Side-chain swaps in a nanobody modelled against phosphoglycolate phosphatase

The target is phosphoglycolate phosphatase from a Halobacteriovoraceae bacterium: MNIKYLQAIVFDLDGTLVDSRLDFDKMRRDLGFPPGVPILEHLSLQEDENYIKKCNQIICEHEENGVQVATLMPGVHKLLEIIKIKGLKTGILTRNNSNVTRLTLEKFKLKFDVVYSREDCRPKPHPEGLLRMAKNWEVKPENMLYIGDFLFDLETAKNAKAKSCLYLNSKNHELKSQADYVLESYDILIKSLSL

The starting binder is a nanobody, numbered sequentially along its chain: QVQLVESGGGLVQAGGSLRLSCAASGFSIIFKNAYWYRQAPGKEREWVAAITSAAGLTRYADSVKGRFTISRDNAKNTVYLQMNSLKPEDTAVYYCNVREFIGLVVKAEYWGQGTQVTVSA

Modelled complex:
Amino acid sequence: MNIKYLQAIVFDLDGTLVDSRLDFDKMRRDLGFPPGVPILEHLSLQEDENYIKKCNQIICEHEENGVQVATLMPGVHKLLEIIKIKGLKTGILTRNNSNVTRLTLEKFKLKFDVVYSREDCRPKPHPEGLLRMAKNWEVKPENMLYIGDFLFDLETAKNAKAKSCLYLNSKNHELKSQADYVLESYDILIKSLSL
Amino acid sequence: QVQLVESGGGLVQAGGSLRLSCAASGFSIIFKNAYWYRQAPGKEREWVAAITSAAGLTRYADSVKGRFTISRDNAKNTVYLQMNSLKPEDTAVYYCNVREFIGLVVKAEYWGQGTQVTVSA
């Protein structure tokens, strides 16, 4: 991993820094959505404003309950400490809503220079969130690293002309070739930054 | 200068096919959802089909499932509706609609002027 010119690291939240253990199959059943369907994308195709609001409430309740059972990925506190020592900017760009994001960060005592949640930007893979961070920090996008676990995270980095990093899990091995970097654990990144 | 322009409508016999196009100019459809609506004489406008900006997720009204296919070509900045096995009750003005979201809120919405589709018995 070539981090020589790195000035900023941005993270997705769920699946990257924390494991919310959301039961998406149960969420789809509670919503009346087809099995396996991408939930937010399916919701964006609906027409009835009252139905959309009811669905959003159900989603938010699931996400809030997920904070209760969430766990932190190994090495996150140590990683963030080293990033601070190195003087790098840090950010969150997540599809979680703002309340769930705030509660999760409070639960695990995490602090970032910039936090963008669902309500702040056009949704991933739109590059707006990363480009706004780059502009605010006066950092070239190519000197930013975006770490996520899903296709939309990798596409967001590409669309912003930033570097992408896949946080590897049991379900996303097919995405490895689409990322500039792959992390099996934060220990590898910690070691690279410590040099 | 910002517009959506539908084309490909016309007169067709029942059982026939048409392909509608919706070309965007002055803005990009990348990152925006696209929709087709139709309005028959004396009726309210009804939703027909939709496609997401990402993932290519599609949704269809029950009356057109299996007969109509929505698609998009982001490089050509164009949305399509392939209409097969057309019926007289498909006769309507067809409208293209494009939406952009922040969260669940529609931040921008564009409508075309419509194209007439007439299906004779």

All structures and effects described here are predictions from a structural model, plausible but unverified by measurement.

The first mutant, Ile51Tyr + Leu57His, alters the binder's CDR2 loop, where Ile51 grazes target Leu45 and Leu57 rests against target Val37, Glu41, His42 and Leu45. The pair is predicted to disfavor binding strongly, and the starting design remains the incumbent. No reliable placement emerges. A polar histidine may suit this partly hydrophobic patch poorly, but the bulkier tyrosine could also be responsible.

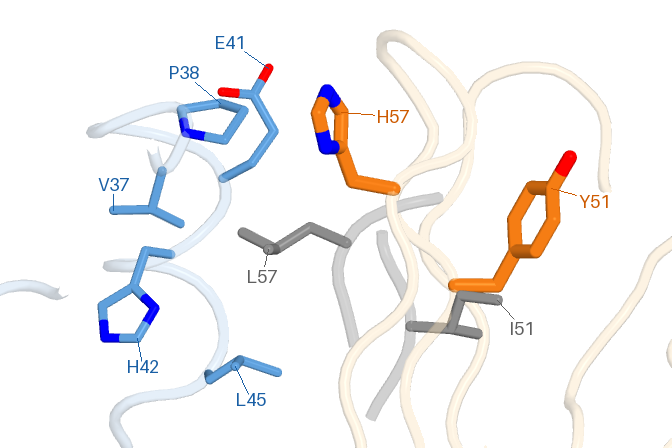
Ile51Tyr + Leu57His near target Val37, Pro38, Glu41, His42 and Leu45, with old side chains gray, new ones orange and target residues blue. Only one of the repeated predictions is pictured each time, with dashes for its possible hydrogen bonds; a bond that most other predictions lack is treated as absent in the text.

Arg59Ser shortens a CDR2 side chain that lies against target Leu45. This mutant is expected to bind more loosely than the incumbent and is set aside. Serine only brushes Leu45, which suggests that arginine's long aliphatic stem provides useful cover for the leucine.

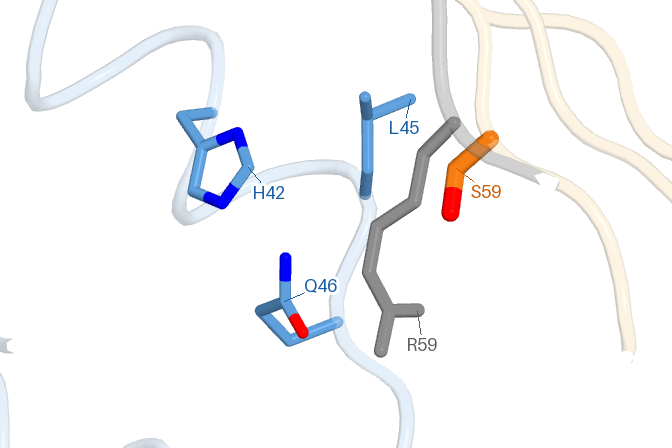
Arg59Ser with target His42, Leu45 and Gln46.

Ala50Leu enlarges another CDR2 residue in contact with target Leu45. The modelled interaction loses much of its strength, and the swap is discarded. The binder's position becomes uncertain. Although leucine is chemically a good partner for leucine, alanine probably already fills the available space.

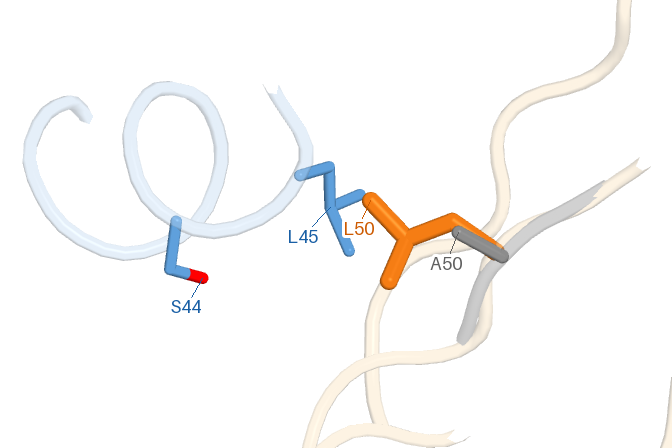
Ala50Leu near target Ser44 and Leu45, with the two designs superimposed.

Thr52Trp + Thr58Ile replaces two CDR2 threonines: Thr52 sits against target Glu41 and Leu45, while Thr58 hardly reaches Leu45. With both swaps in place, the binder is predicted to bind far worse, so neither is kept. The model finds no dependable arrangement. Crowding by the large indole ring is a reasonable guess, though the swaps are not tested separately.

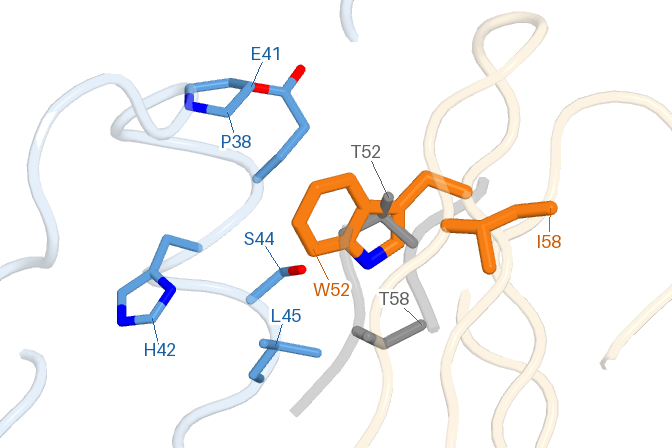
Thr52Trp + Thr58Ile with target Pro38, Glu41, His42, Ser44 and Leu45.

Gly103Gln adds a side chain in CDR3, where the glycine skims target Arg118 and Cys121. The mutant is dropped, with worse predicted binding. Its docking is too uncertain to assign contacts. The loop may need glycine's backbone freedom, or simply its small size, to approach the target here.

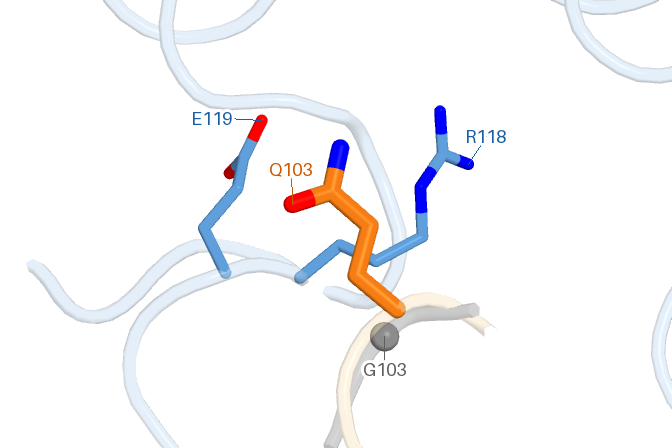
Gly103Gln with target Arg118 and Glu119.

Leu57Met + Ile102Asn changes both loops. Leu57 covers target Val37, Glu41, His42 and Leu45, and CDR3 Ile102 lies along target Glu119, Cys121 and Arg122. In the model, the mutant performs far worse than the incumbent and is rejected. No trustworthy complex results. Asparagine gives up hydrophobic surface and methionine gives up leucine's branched shape, and either loss could matter.

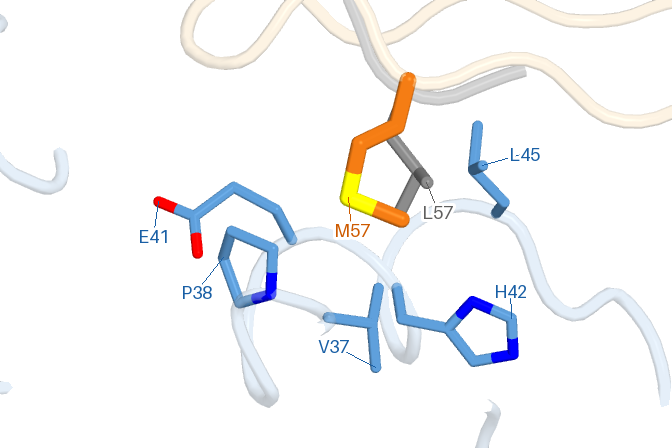
Leu57Met with target Val37, Pro38, Glu41, His42 and Leu45.

Arg99Tyr + Glu100Trp puts aromatic rings at two charged CDR3 positions. Arg99 forms a salt bridge with target Glu47, and Glu100 leans on target Arg122 and forms a salt bridge with it. The combination heavily disfavors computed binding and is not retained. The binder has no well-defined placement. Neither new residue can supply the complementary charge, a likely cause alongside the added bulk.

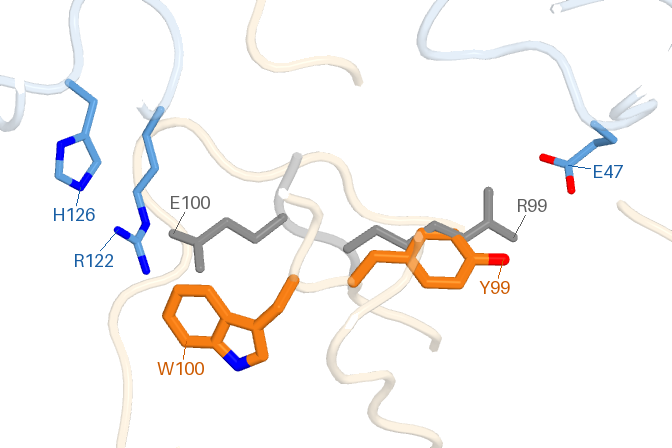
Arg99Tyr + Glu100Trp near target Glu47, Arg122 and His126, with the two designs superimposed.

Ser53Ala + Glu100Asp combines a swap at CDR2 Ser53, which has no lasting target contact, with a shortening of the acid paired with target Arg122. This mutant is predicted to bind more tightly and becomes the incumbent. Ala53 also stays clear of the target, Asp100 preserves both the packing and the salt bridge, and binder Arg59 gains a hydrogen bond to the backbone of target Leu45. The shorter acid may hold the same charge pair with less flexibility, but the benefit cannot be assigned to either swap alone.

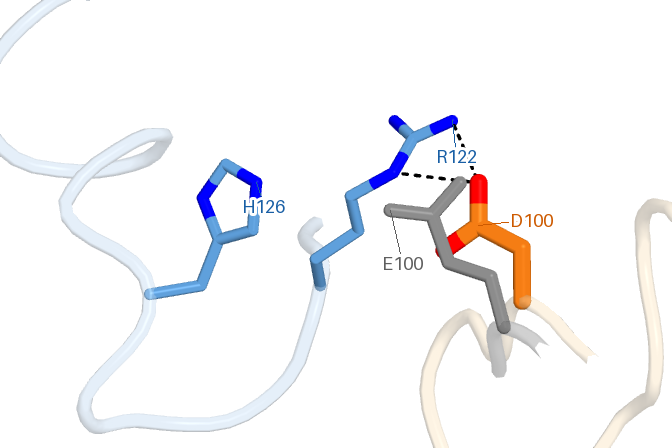
Glu100Asp with target Arg122 and His126.

Ile51Val trims the CDR2 residue at the edge of target Leu45. The modelled interaction keeps about the strength of the incumbent, which stays in place. Valine makes the same glancing contact, so isoleucine's extra carbon appears to contribute little.

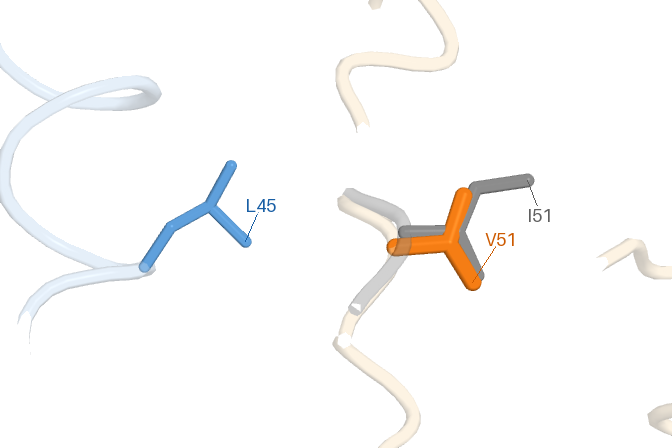
Ile51Val with target Leu45.

Ala108Glu introduces an acid at a CDR3 position with no persistent target contact. With this swap, the binder is expected to bind far better, and the mutant takes over as incumbent. Glu108 forms a salt bridge with target Arg122, joining Asp100. Elsewhere in the binder, framework Tyr37 gains packing against target Glu47 and Ile102 against target Glu119 and Asp120, while Leu104 loses its contact with target Leu43. Arginine's guanidinium group can engage more than one carboxylate, and the added pairing probably helps anchor CDR3.

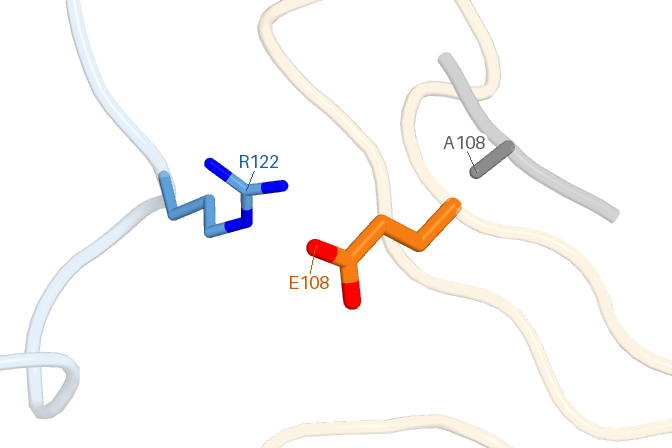
Ala108Glu with target Arg122.

Phe31Lys + Tyr35Thr removes two aromatic rings from CDR1. In the incumbent, Phe31 rests on target His126, Pro127 and Asn159, and Tyr35 hydrogen-bonds to the backbone of target Ser44. Predicted binding is far worse, and the mutant is dropped. Lys31 still meets His126 and Pro127 but not Asn159, and Thr35 makes no stable contact. Threonine is probably too short to put its hydroxyl where tyrosine's was, and lysine lacks a flat face for the histidine and proline rings. Both may contribute.

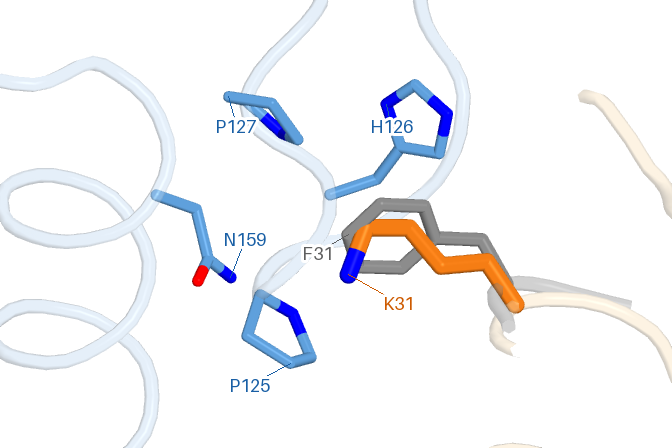
Phe31Lys with target Pro125, His126, Pro127 and Asn159.

Phe31Asn + Leu57Phe again replaces the ring lying on target His126, Pro127 and Asn159, together with the leucine that now contacts target Val37, Pro38, Glu41 and His42. The mutant performs far worse than the incumbent in the model and is not carried forward. Asn31 retains only His126, and Phe57 merely brushes Val37 and Leu45, although binder Tyr35 gains packing against target Leu45. Both patches thin out, suggesting that position 31 benefits from a broad nonpolar face and that shape matters at 57 as well as hydrophobicity.

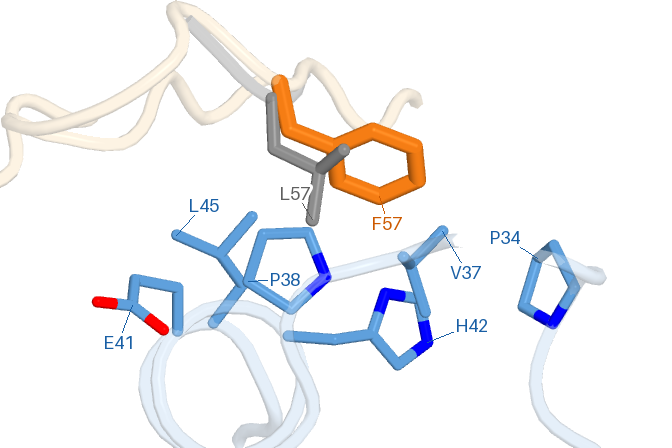
Leu57Phe with target Pro34, Val37, Pro38, Glu41, His42 and Leu45.

Phe101Ile + Glu108Arg alters CDR3, where Phe101 lightly touches target Ser44, Arg122 and Pro123, and Glu108 pairs with Arg122. These swaps are predicted to disfavor binding sharply, and the incumbent stands. Ile101 keeps the same light contacts, but Arg108 does not engage the target. Binder Tyr37 loses its packing on target Glu47, and binder Leu104 regains target Leu43. Reversing the charge beside Arg122 is the likelier cause, given the effect of Ala108Glu alone, although a cost from Ile101 cannot be excluded.

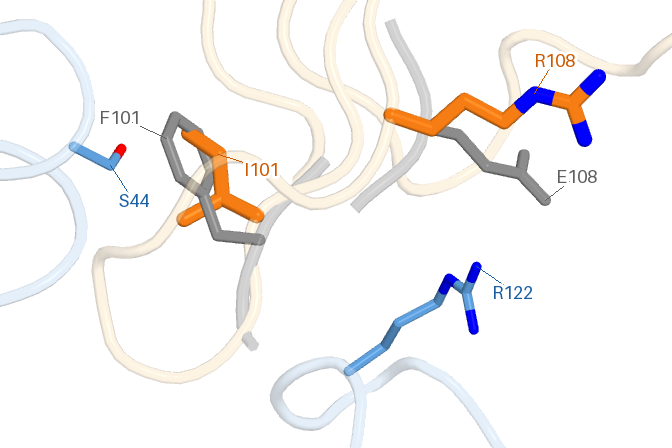
Phe101Ile + Glu108Arg with target Ser44 and Arg122.

Ala55Gly + Gly56Asp shifts a glycine along CDR2 and adds an acid. Ala55 grazes target Pro38 and Phe152, while Gly56 has no regular target contact. The mutant is computed to bind more tightly and becomes the incumbent. Gly55 makes no consistent contact, Asp56 just reaches Pro38, and binder Ala54 loses its packing on target Pro125 and Phe152. These contacts do not explain the gain, which might instead reflect a more comfortable turn in the loop.

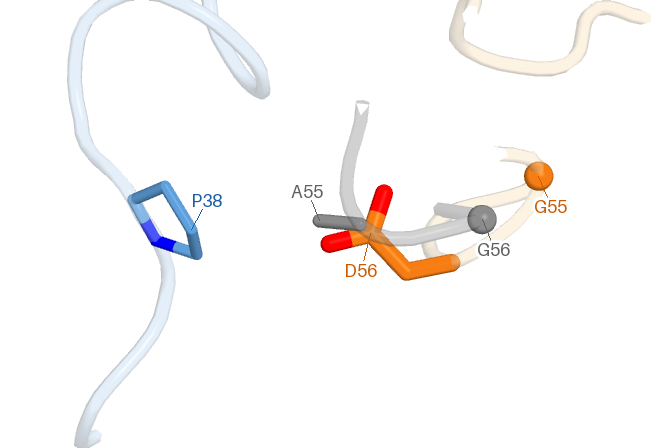
Ala55Gly + Gly56Asp near target Pro38, with the two designs superimposed.

Asp100His + Leu104Val changes the CDR3 acid that lies against and pairs with target Arg122, along with the leucine resting on target Ile52 and Asn56. The predicted interaction is much weaker than the incumbent's, and both swaps are rejected. The model cannot place the binder with confidence. Histidine lacks the negative charge and valine has less reach, so either or both may loosen CDR3.

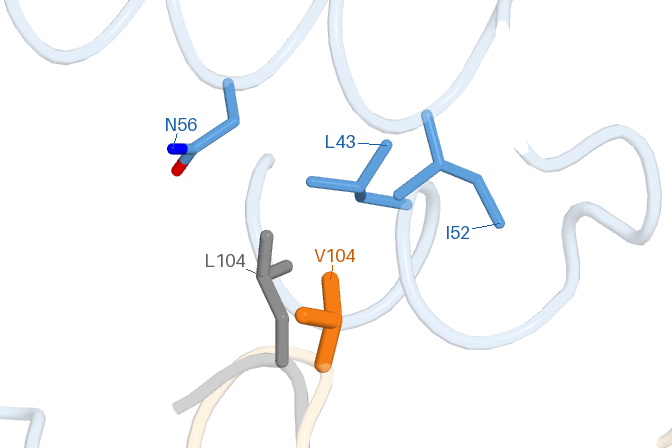
Leu104Val near target Leu43, Ile52 and Asn56, with the two designs superimposed.

The best design overall carries Ser53Ala + Ala55Gly + Gly56Asp + Glu100Asp + Ala108Glu. It has a confidently modelled interface and is predicted to bind far better than the starting nanobody.

Its sequence is: QVQLVESGGGLVQAGGSLRLSCAASGFSIIFKNAYWYRQAPGKEREWVAAITAAGDLTRYADSVKGRFTISRDNAKNTVYLQMNSLKPEDTAVYYCNVRDFIGLVVKEEYWGQGTQVTVSA

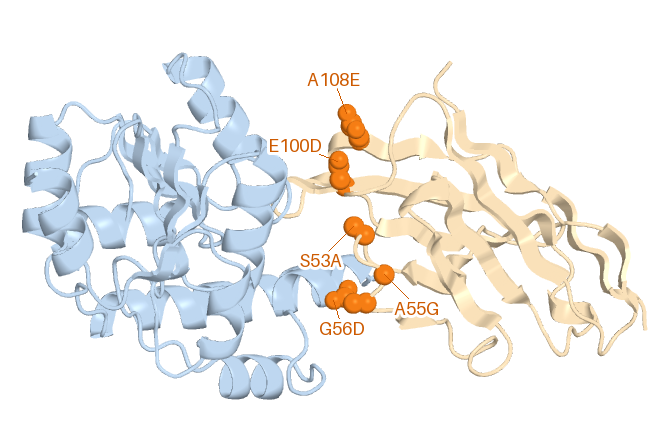
The whole final complex, with the target pale blue, the binder pale orange and side chains that differ from the start as orange spheres.

For this target, the predictions favor complementary charges at two sites. Target Arg122 takes acids at binder positions 100 and 108, with Glu108 the best-isolated gain. Target Glu47 takes binder Arg99, supported by framework Tyr37 and Trp47. Around target Leu45, the model prefers small residues at binder positions 50 and 52 and the long Arg59, which also hydrogen-bonds to target Gln46 in the final design. Binder Asn33 and Tyr35 supply hydrogen bonds to target Ser44.

The favored nonpolar contacts are binder Phe31 on target Pro125 to Pro127, binder Leu57 on target Val37, Pro38, Glu41 and His42, binder Ile102 along target Glu119 to Arg122, and binder Leu104 on target Ile52 and Asn56. Support for these comes from paired swaps and is less specific. Binder Gly103, whose backbone finally hydrogen-bonds to that of target Arg118, is best left as glycine, while position 51 tolerates valine and positions 53, 55 and 56 leave room for adjustment. The predictions argue against adding bulk beside target Leu45, shortening binder Arg59, stripping the CDR1 aromatic rings, and removing or reversing the charges that face target Glu47 and Arg122.